# Reshaping a minibinder against a Desulforamulus cell wall hydrolase

The target is a cell wall hydrolase/autolysin from Desulforamulus, possibly a single domain of it. Its site consists mainly of helices and adjoining loops, and faces two helices of a 66-residue minibinder.

Target sequence: MKRIVLDPGHGGADPGAVGNGLLEKQVTWMLANKVKEKLKRMKAEVIIVQPSCGNPRSTKDDELYLPPRDANRLGADFYLSIHVNAGGGTGFESFVHQNSQGKDTDKLRNVLHRQVMAYLAKYGIVDRGKKYANFAVLRLTNMPAVLIECLFIDNAKDAVLLKDQSFIDGLANEIAYGLIVALGLQRG

Starting binder: DDDFMDILLALFDAVDKVIDALADDDDFGDGSGSNAKDRRRKRQISQILDEMYEALREMLEQYLDQ

Co-folded model of the target and the binder:
């Protein structure tokens, strides 16, 4: 049985990025819960870690540093941080720690990235690539960790899709299938 | 059943490895005067692999819905 931590980016006092009538924390929370639901029949324990669930006044630092700490304490086998981008771009990208190049975590991310982009490409969504970073959630976790940026909240075209419940449900479905394939999950 | 899921996951792994190999490479194009033909063949192979991946994804979805 694999233990999977989902980290919906931001929460509490930290809304994350804001644009086009959307709050990043709401989109990431919705995606994480849909992914968990789609995995319910698999031999996996899926745990959503969001500090605001236990403290509605959780700070930006809490939302950044507590999820990796909690995942480590839980002994999670895999960590997925779910974000929505901002800053004038468009499309999807993924990150693993820079020390993961060519290693197991990088390979797991490649499978997840391909699965998600197979869905997103049908919408003409730009693949911004598979990248490396030293983000806190990637640096401080002691298991394979991937961060995904699911479109740009401040891009008008991307925001239309982020508001579309059918699109969001399909995106969550493909994230779940990517986890199934990457981690070799069996049905429970 | 478990055997079907094992086979399906193995097929995903095989297709993923071939896709990764094509993405990393200059192996099909060694810089000869046939670069246009090599690029066309890579695109054709890539299209076939994308279709196979889509078929595997549909099989996974159908299996999990049961």
């Amino acid at each position: 049985m694999k233990r999977i931590v989902l980290d919906p980016g931001h929460g509490g006092a930290d809304p994350g990025a804001v644009g086009n009538g959307l709050l990043e924390k709401q989109v990431t929370w919705m995606l994480a819960n849909k992914v968990k639901e789609k995995l319910k029949r698999m031999k996996a324990e899926v745990i959503i870690v969001q500090p605001s669930c236990g403290n509605p006044r959780s700070t930006k630092d809490d939302e950044l540093y507590l999820p990796p700490r909690d995942a480590n304490r839980l002994g999670a086998d895999f960590y997925l941080s779910i974000h929505v981008n901002a800053g004038g771009g468009t499309g999807f990208e993924s990150f693993v720690h820079q020390n993961s190049q060519g290693k197991d975590t990088d390979k797991l991310r490649n499978v997840l990235h391909r699965q998600v982009m197979a869905y997103l490409a049908k919408y003409g969504i730009v693949d911004r690539g598979k990248k490396y970073a030293n983000f806190a959630v990637l640096r401080l976790t002691n298991m394979p960790a991937v961060l995904i940026e699911c479109l740009f909240i401040d891009n008008a075209k991307d925001a239309v899709l982020l508001k579309d419940q059918s699109f969001i449900d399909g995106l969550a479905n493909e994230i779940a299938y990517g986890l199934i394939v990457a981690l070799g999950l069996q049905r429970g | 059943d478990d055997d079907f899921m094992d086979i399906l996951l193995a097929l995903f792994d095989a297709v993923d490895k071939v896709i990764d190999a094509l993405a990393d490479d200059d192996d099909f194009g060694d810089g000869s005067g046939s670069n246009a033909k090599d690029r066309r063949r890579k695109r054709q192979i890539s299209q076939i692999l994308d279709e196979m991946y889509e078929a595997l994804r549909e099989m996974l979805e159908q299996y999990l819905d049961q």

Structures and outcomes alike are computed rather than measured, with each effect drawn from a comparison of predicted interfaces. Every swap is in the binder, and each candidate is built on and compared with the best design so far.

## Met5→Tyr/Asp16→His/Arg57→Ala

Binder Met5 grazes target Met42, Ile180, Leu185 and Gln186, and Asp16 forms a salt bridge with target Arg114. Binder Arg57 pairs with target Glu174 and rests on Tyr177, near the like-charged Lys122.

Upon these swaps, the complex is predicted to form less readily, and the starting design stays. No reliable pose emerges, so contacts cannot show which swap is responsible.

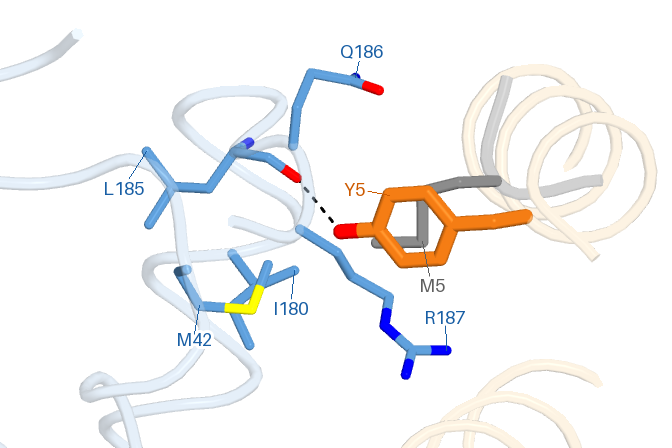
Met5→Tyr near target Leu185 and Gln186, with the old side chain gray, the new one orange and target residues blue. Here and below, any dashes link polar atoms that lie close in one sampled model; a bond that most other predictions lack is treated as absent in the text.

## Asp16→His/Ala23→Glu

On the binder's first helix, Asp16 pairs with target Arg114, while Ala23 has no steady partner.

This candidate is predicted to bind more tightly and becomes the best design so far. His16 lies against target Val111 and Arg114 and hydrogen-bonds to the arginine, while Glu23 forms salt bridges with target Arg114 and Lys130. Binder Tyr53 shifts its packing from target Arg114 to Ala118. Together, the swaps probably add buried surface while keeping Arg114 supplied with opposite charge.

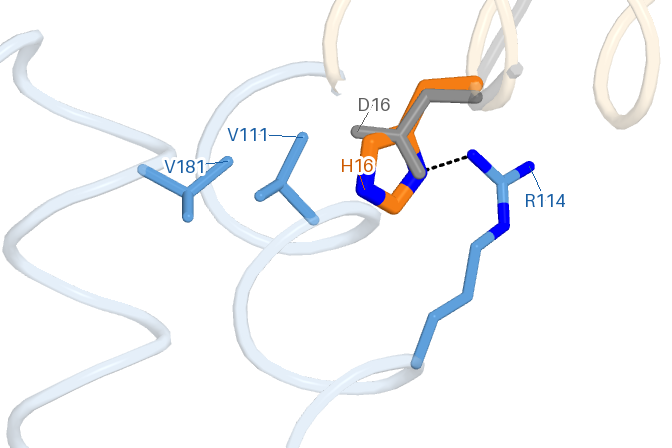
Asp16→His beside target Val111, Arg114 and Val181.

## Asp2→Asn/Glu54→Asp/Leu64→Pro

Binder Asp2 brushes target Lys43 and Gln186, and Glu54 pairs with target Lys122. Binder Leu64 sits against target Met42 and Tyr177, with a backbone hydrogen bond to Arg41.

Once these swaps are introduced, the modelled interaction weakens sharply, and they are dropped. The pose is uncertain, but proline, lacking an amide hydrogen, may distort the end of the second helix.

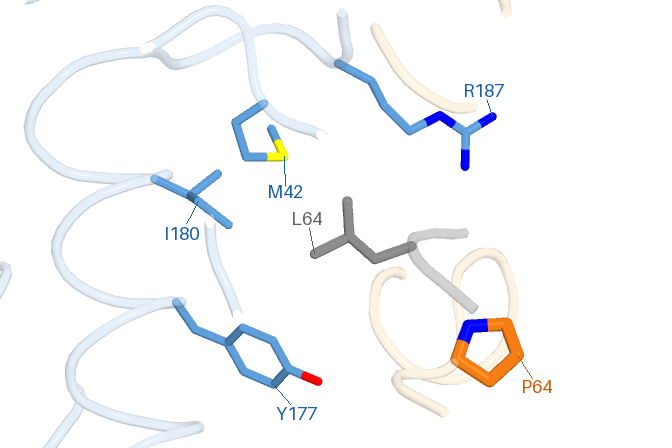
Leu64→Pro laid onto the earlier design's pose, near target Met42 and Tyr177.

## Asp20→Asn/Arg57→Gln/Leu64→Gly

Binder Asp20 and Arg57 form salt bridges with target Arg114 and Glu174, respectively, and Leu64 covers target Met42 and Tyr177.

Assuming the binder acquires these swaps, the complex is expected to be far less stable, so none is kept. No dependable pose results. Removing two charges and a nonpolar side chain plausibly undermines several anchors at once.

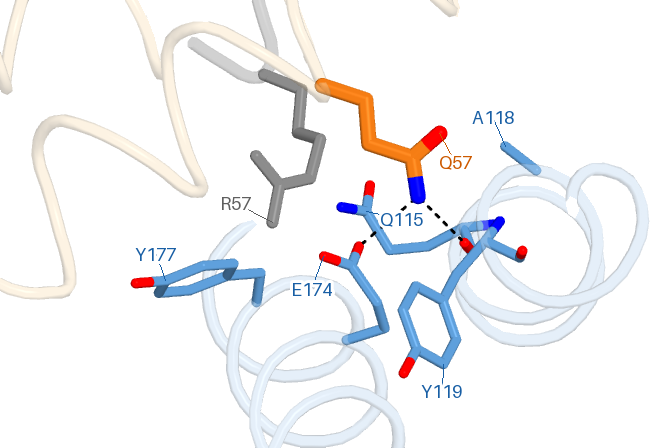
Arg57→Gln near target Gln115, Glu174 and Tyr177.

## Asp6→Leu/Asp20→Gln

Binder Asp6 hydrogen-bonds to target Gln186, and Asp20 pairs with target Arg114.

Carrying these swaps, the binder is predicted to attach much less firmly, and the candidate is set aside. Leu6 merely leans on target Gln186, while Gln20 hydrogen-bonds to target Asn110 and Arg114. A neutral amide may be a poor substitute for a carboxylate beside arginine, though either swap could contribute.

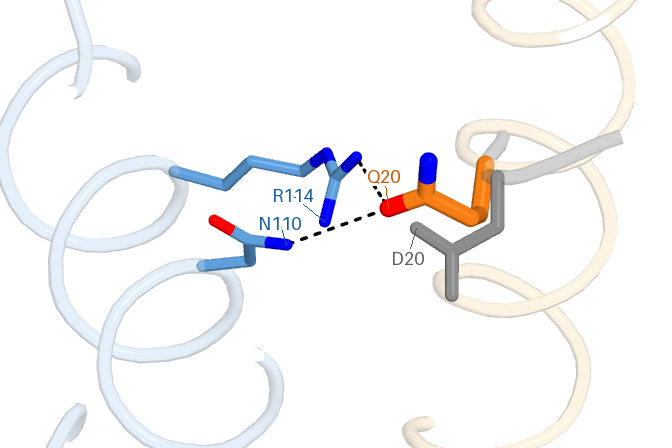
Asp20→Gln beside target Asn110 and Arg114.

## Phe12→Leu/Leu64→Asn

Both binder residues make nonpolar contacts, Phe12 with target Val181 and Leu64 with target Met42 and Tyr177.

Under these swaps, the computed interface becomes far weaker, and neither is retained. The binder cannot be placed with confidence. A smaller side chain at 12 and a polar one at 64 probably cover these surfaces less well.

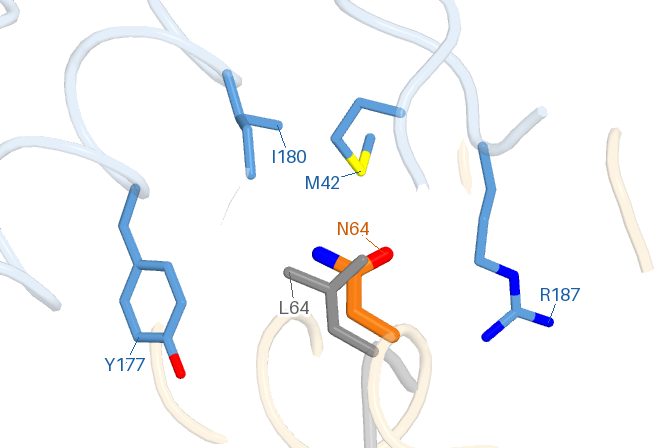
Leu64→Asn laid onto the earlier design's pose, near target Met42, Tyr177 and Ile180.

## Asp2→Glu/Tyr63→Val/Leu64→Ile

Binder Asp2 skims target Lys43. Binder Tyr63 meets target Arg187 through packing and a backbone hydrogen bond, and Leu64 contacts target Arg41, Met42 and Tyr177.

Upon these swaps, the complex is predicted to form about as readily, and the best design so far stands. Val63 preserves both contacts with target Arg187, while Ile64 loses the bond to target Arg41 but extends its packing to Ile180. Isoleucine thus seems an adequate nonpolar replacement. New salt bridges from binder Glu2 and Asp65 to target Lys43 and Lys38 bring no net gain.

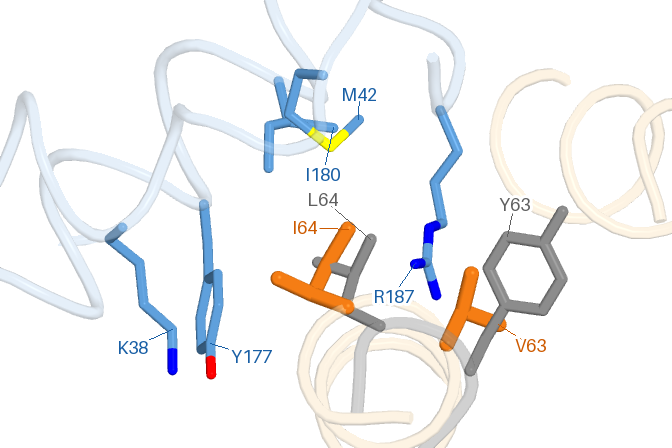
Leu64→Ile and Tyr63→Val near target Met42, Tyr177, Ile180 and Arg187.

## Met5→Tyr/Ile19→Glu/Tyr53→Arg

Binder Met5 now rests on target Gln186, and Ile19 on target Arg114. Binder Tyr53 lies against target Gln115 and Ala118, hydrogen-bonding to the glutamine.

Taken as a whole, this candidate is expected to bind more tightly, and all three swaps are carried forward. Tyr5 adds a hydrogen bond to the backbone of target Leu185. Glu19 keeps its packing against target Arg114 and adds a salt bridge, while Arg53 trades the tyrosine's contacts for packing on that same arginine. Binder Asp20 gains a hydrogen bond to target Asn110 as Asp6 loses its own to target Gln186. Better charge complementarity is a plausible cause, but no swap is isolated.

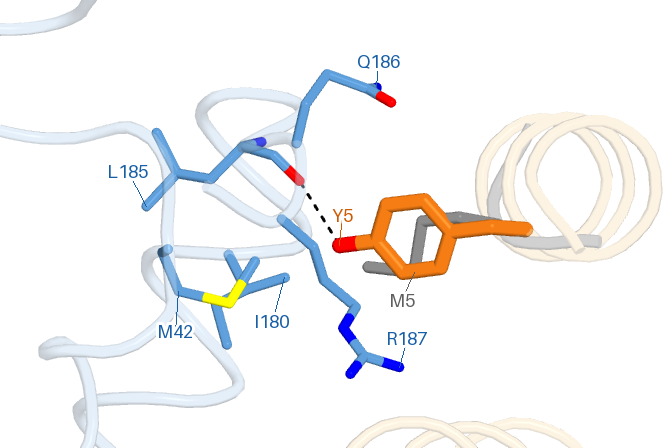
Met5→Tyr beside target Leu185, Gln186 and Arg187.

## Asp20→Glu/Asp24→Glu

Binder Asp20 engages target Asn110 and Arg114, while Asp24 only grazes target Lys107.

Once both acids are lengthened, the predicted interaction weakens greatly, and the aspartates stay. Glu20 loses the salt bridge and hydrogen bond, Glu24 finds no steady partner, and binder His16 stops packing against target Arg114. Since charge is unchanged, side-chain reach probably matters here.

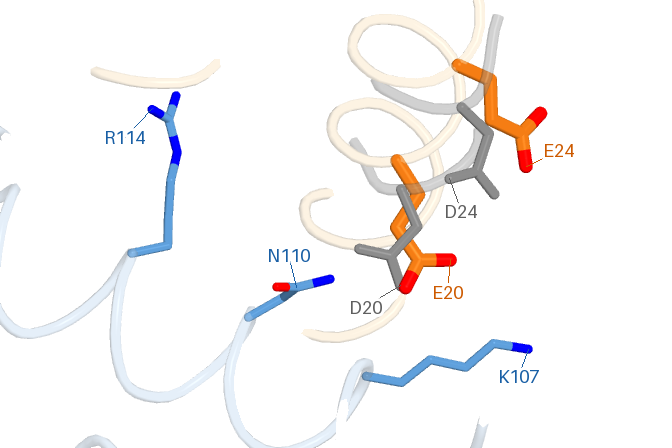
Asp20→Glu and Asp24→Glu near target Lys107, Asn110 and Arg114.

## Glu58→Val/Glu61→Lys

On the binder's second helix, Glu58 has no lasting target contact and Glu61 lies against target Tyr177.

With these swaps, the complex is expected to be less stable, and they are not adopted. Lys61 still meets target Tyr177 and Val58 remains unengaged, although binder Arg53 slips off target Arg114. The contacts at the swapped positions do not explain the decline.

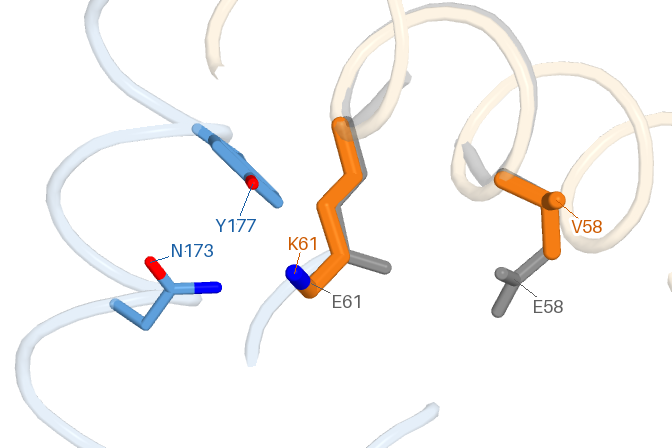
Glu61→Lys and Glu58→Val with target Asn173 and Tyr177.

## Asp6→Gln/Glu61→Lys

Binder Asp6 now only brushes target Gln186, and Glu61 rests on target Tyr177.

Carrying these swaps, the binder is predicted to attach about as firmly, so the design stays unchanged. Gln6 hydrogen-bonds to target Gln186, Lys61 keeps its packing, and binder Arg53 sits close to the like charge of target Arg114. Lys61 may be tolerated, which would implicate Val58 in the previous candidate, or Gln6 may offset its cost.

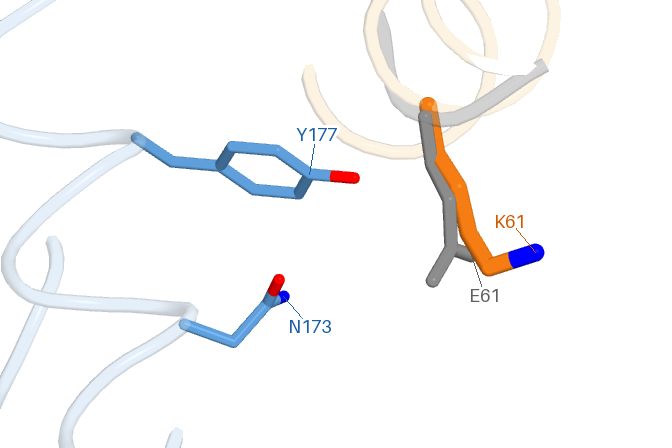
Glu61→Lys beside target Asn173 and Tyr177.

## Asp6→Gln/Ala10→Ser/Leu64→Ile

Binder Asp6 skims target Gln186, Ala10 has no steady partner, and Leu64 contacts target Arg41, Met42 and Tyr177.

Under these swaps, the modelled interface is about as strong as before, and none is kept. Gln6 again bonds to target Gln186, and binder Asp65 pairs with target Lys38. Ile64 retains target Arg41 and Met42 but leaves Tyr177. Small gains and losses may cancel.

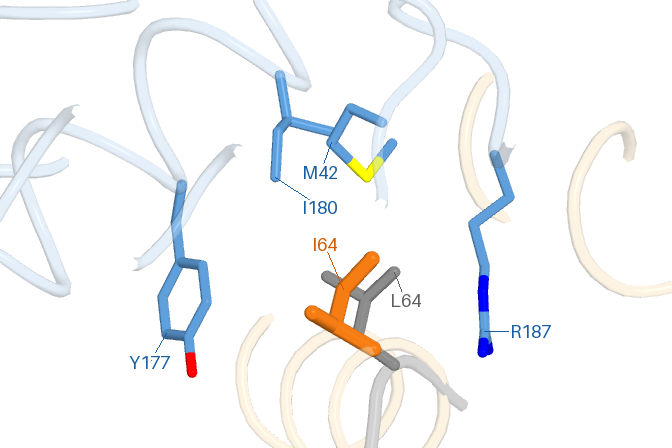
Leu64→Ile near target Met42, Tyr177 and Ile180.

## Gly29→Leu/Arg57→Ser/Met59→Gln

Binder Arg57 pairs with target Glu174 and lies on Tyr177. Neither Gly29, in a binder loop, nor Met59, on its second helix, steadily touches the target.

Upon these swaps, the complex is predicted to form far less readily, and the candidate is dropped. Ser57 hydrogen-bonds to target Gln115 but loses both of the arginine's contacts, the likeliest cost. Leu29 and Gln59 remain unengaged, though they could affect the binder's fold.

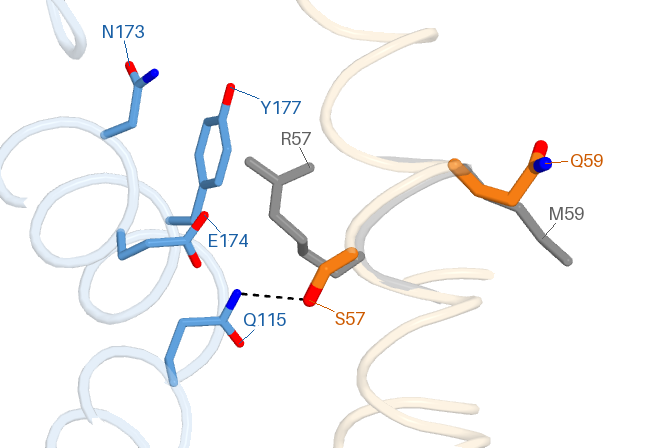
Arg57→Ser and Met59→Gln with target Gln115, Glu174 and Tyr177.

## Asp1→Ser/Asp13→Gln

Neither binder aspartate holds a steady target contact.

This candidate is expected to bind about as tightly as the best design so far, which stays. Ser1 remains free, while Gln13 lies against target Val181 and bonds to its backbone. Losses elsewhere, including the packing of binder Leu64 on target Met42, may balance the gains.

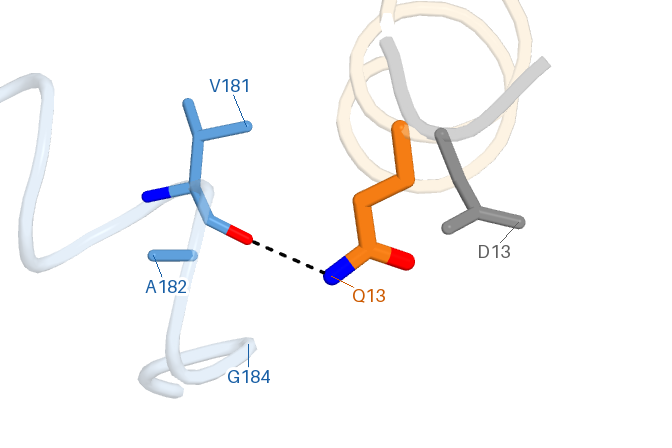
Asp13→Gln near target Val181, Ala182 and Gly184.

## Leu9→Gln/Glu23→Gln/Glu61→Lys

Binder Leu9 covers target Gly184, Glu23 bridges target Arg114 and Lys130, and Glu61 touches target Tyr177.

Once these swaps are introduced, the computed interaction weakens severely, and they are discarded. Gln9 bonds to the backbone of target Ile180, Gln23 replaces its salt bridges with hydrogen bonds, and Lys61 keeps its packing. Binder His16 also loses its hydrogen bond to target Arg114. Neutral amides seemingly cannot repay the combined loss of nonpolar contact and charge pairing.

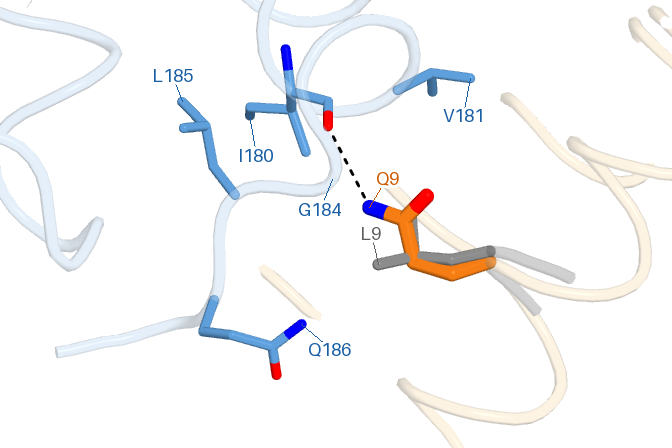
Leu9→Gln near target Ile180, Val181 and Gly184.

## His16→Tyr/Glu19→Asp/Glu54→Asp

Binder His16 contacts target Val111 and Arg114. Binder Glu19 and Glu54 pair with target Arg114 and Lys122, respectively.

Assuming the binder acquires these swaps, the complex is predicted to be much less stable, so they are left behind. Tyr16 spreads onto target Gln115 and Val181, moving its hydrogen bond from Arg114 to Gln115. Asp19 loses its salt bridge, Asp54 keeps its own, and binder Asp20 releases target Asn110. Broader packing apparently cannot make up for a disrupted polar network.

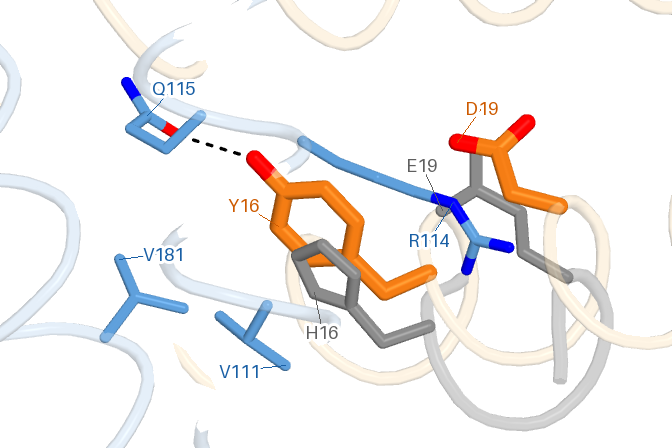
His16→Tyr and Glu19→Asp beside target Val111, Arg114, Gln115 and Val181.

## Asp20→Thr/Tyr63→Leu

Binder Asp20 engages target Asn110 and Arg114, while Tyr63 holds target Arg187 through packing and a backbone hydrogen bond.

Carrying these swaps, the binder is expected to attach far less firmly, and neither is kept. Thr20 offers only a hydrogen bond to target Arg114. Leu63 scarcely reaches target Arg187, which now meets binder Asp2 and Tyr5. The lost salt bridge fits the other results at position 20, though Leu63 may share the cost.

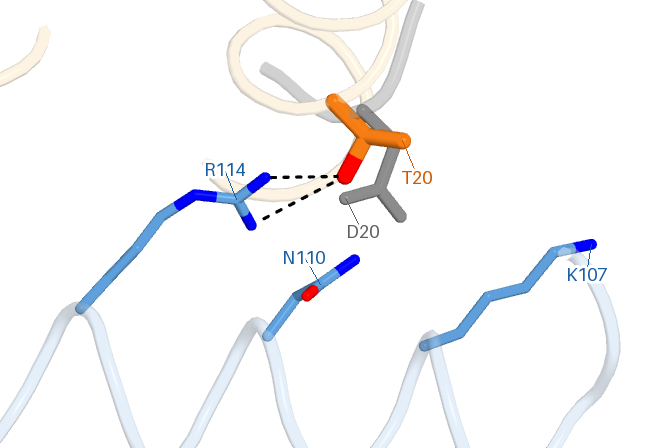
Asp20→Thr near target Lys107, Asn110 and Arg114.

## What this target wants from a binder

The best design overall carries Met5→Tyr/Asp16→His/Ile19→Glu/Ala23→Glu/Tyr53→Arg. It is predicted to bind far better than the start, with a confidently modelled interface.

Final binder: DDDFYDILLALFDAVHKVEDALEDDDDFGDGSGSNAKDRRRKRQISQILDEMREALREMLEQYLDQ

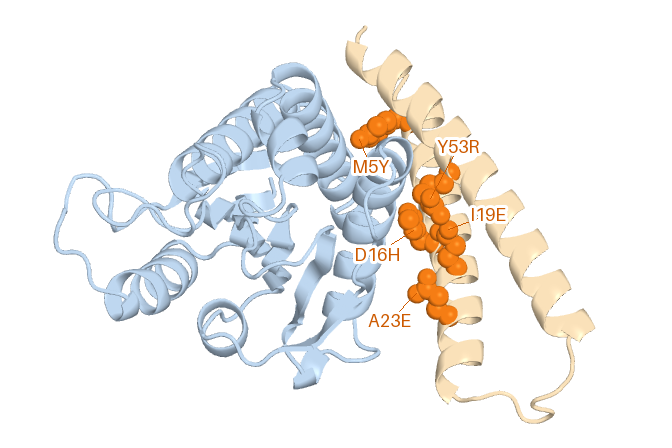
The whole final complex, with the target pale blue, the binder pale orange and side chains that differ from the start as orange spheres.

The predictions favor a first helix that surrounds target Arg114 with histidine at binder position 16, glutamates at 19 and 23, and aspartate at 20. Length seems to matter alongside charge, since every candidate replacing Asp20 fares far worse, even with glutamate. Earlier on that helix, they favor nonpolar Leu9 and Phe12 against target Gly184 and Val181, with Tyr5 bonding to the target backbone.

On the second helix, they favor arginine at 57 for target Glu174 and Tyr177, and leucine or isoleucine at 64 against target Met42. Binder Arg53, Glu54 and Leu60 add contacts with target Arg114, Lys122 and Tyr177, respectively, while tyrosine or valine at 63 can hold target Arg187.

Because swaps always come in groups, these preferences remain inferences. The predictions argue against neutralizing or resizing the acids around target Arg114, shortening binder Arg57, or placing proline, glycine or asparagine at 64. Extra polar contacts from binder positions 2, 6 and 13 bring no evident predicted gain.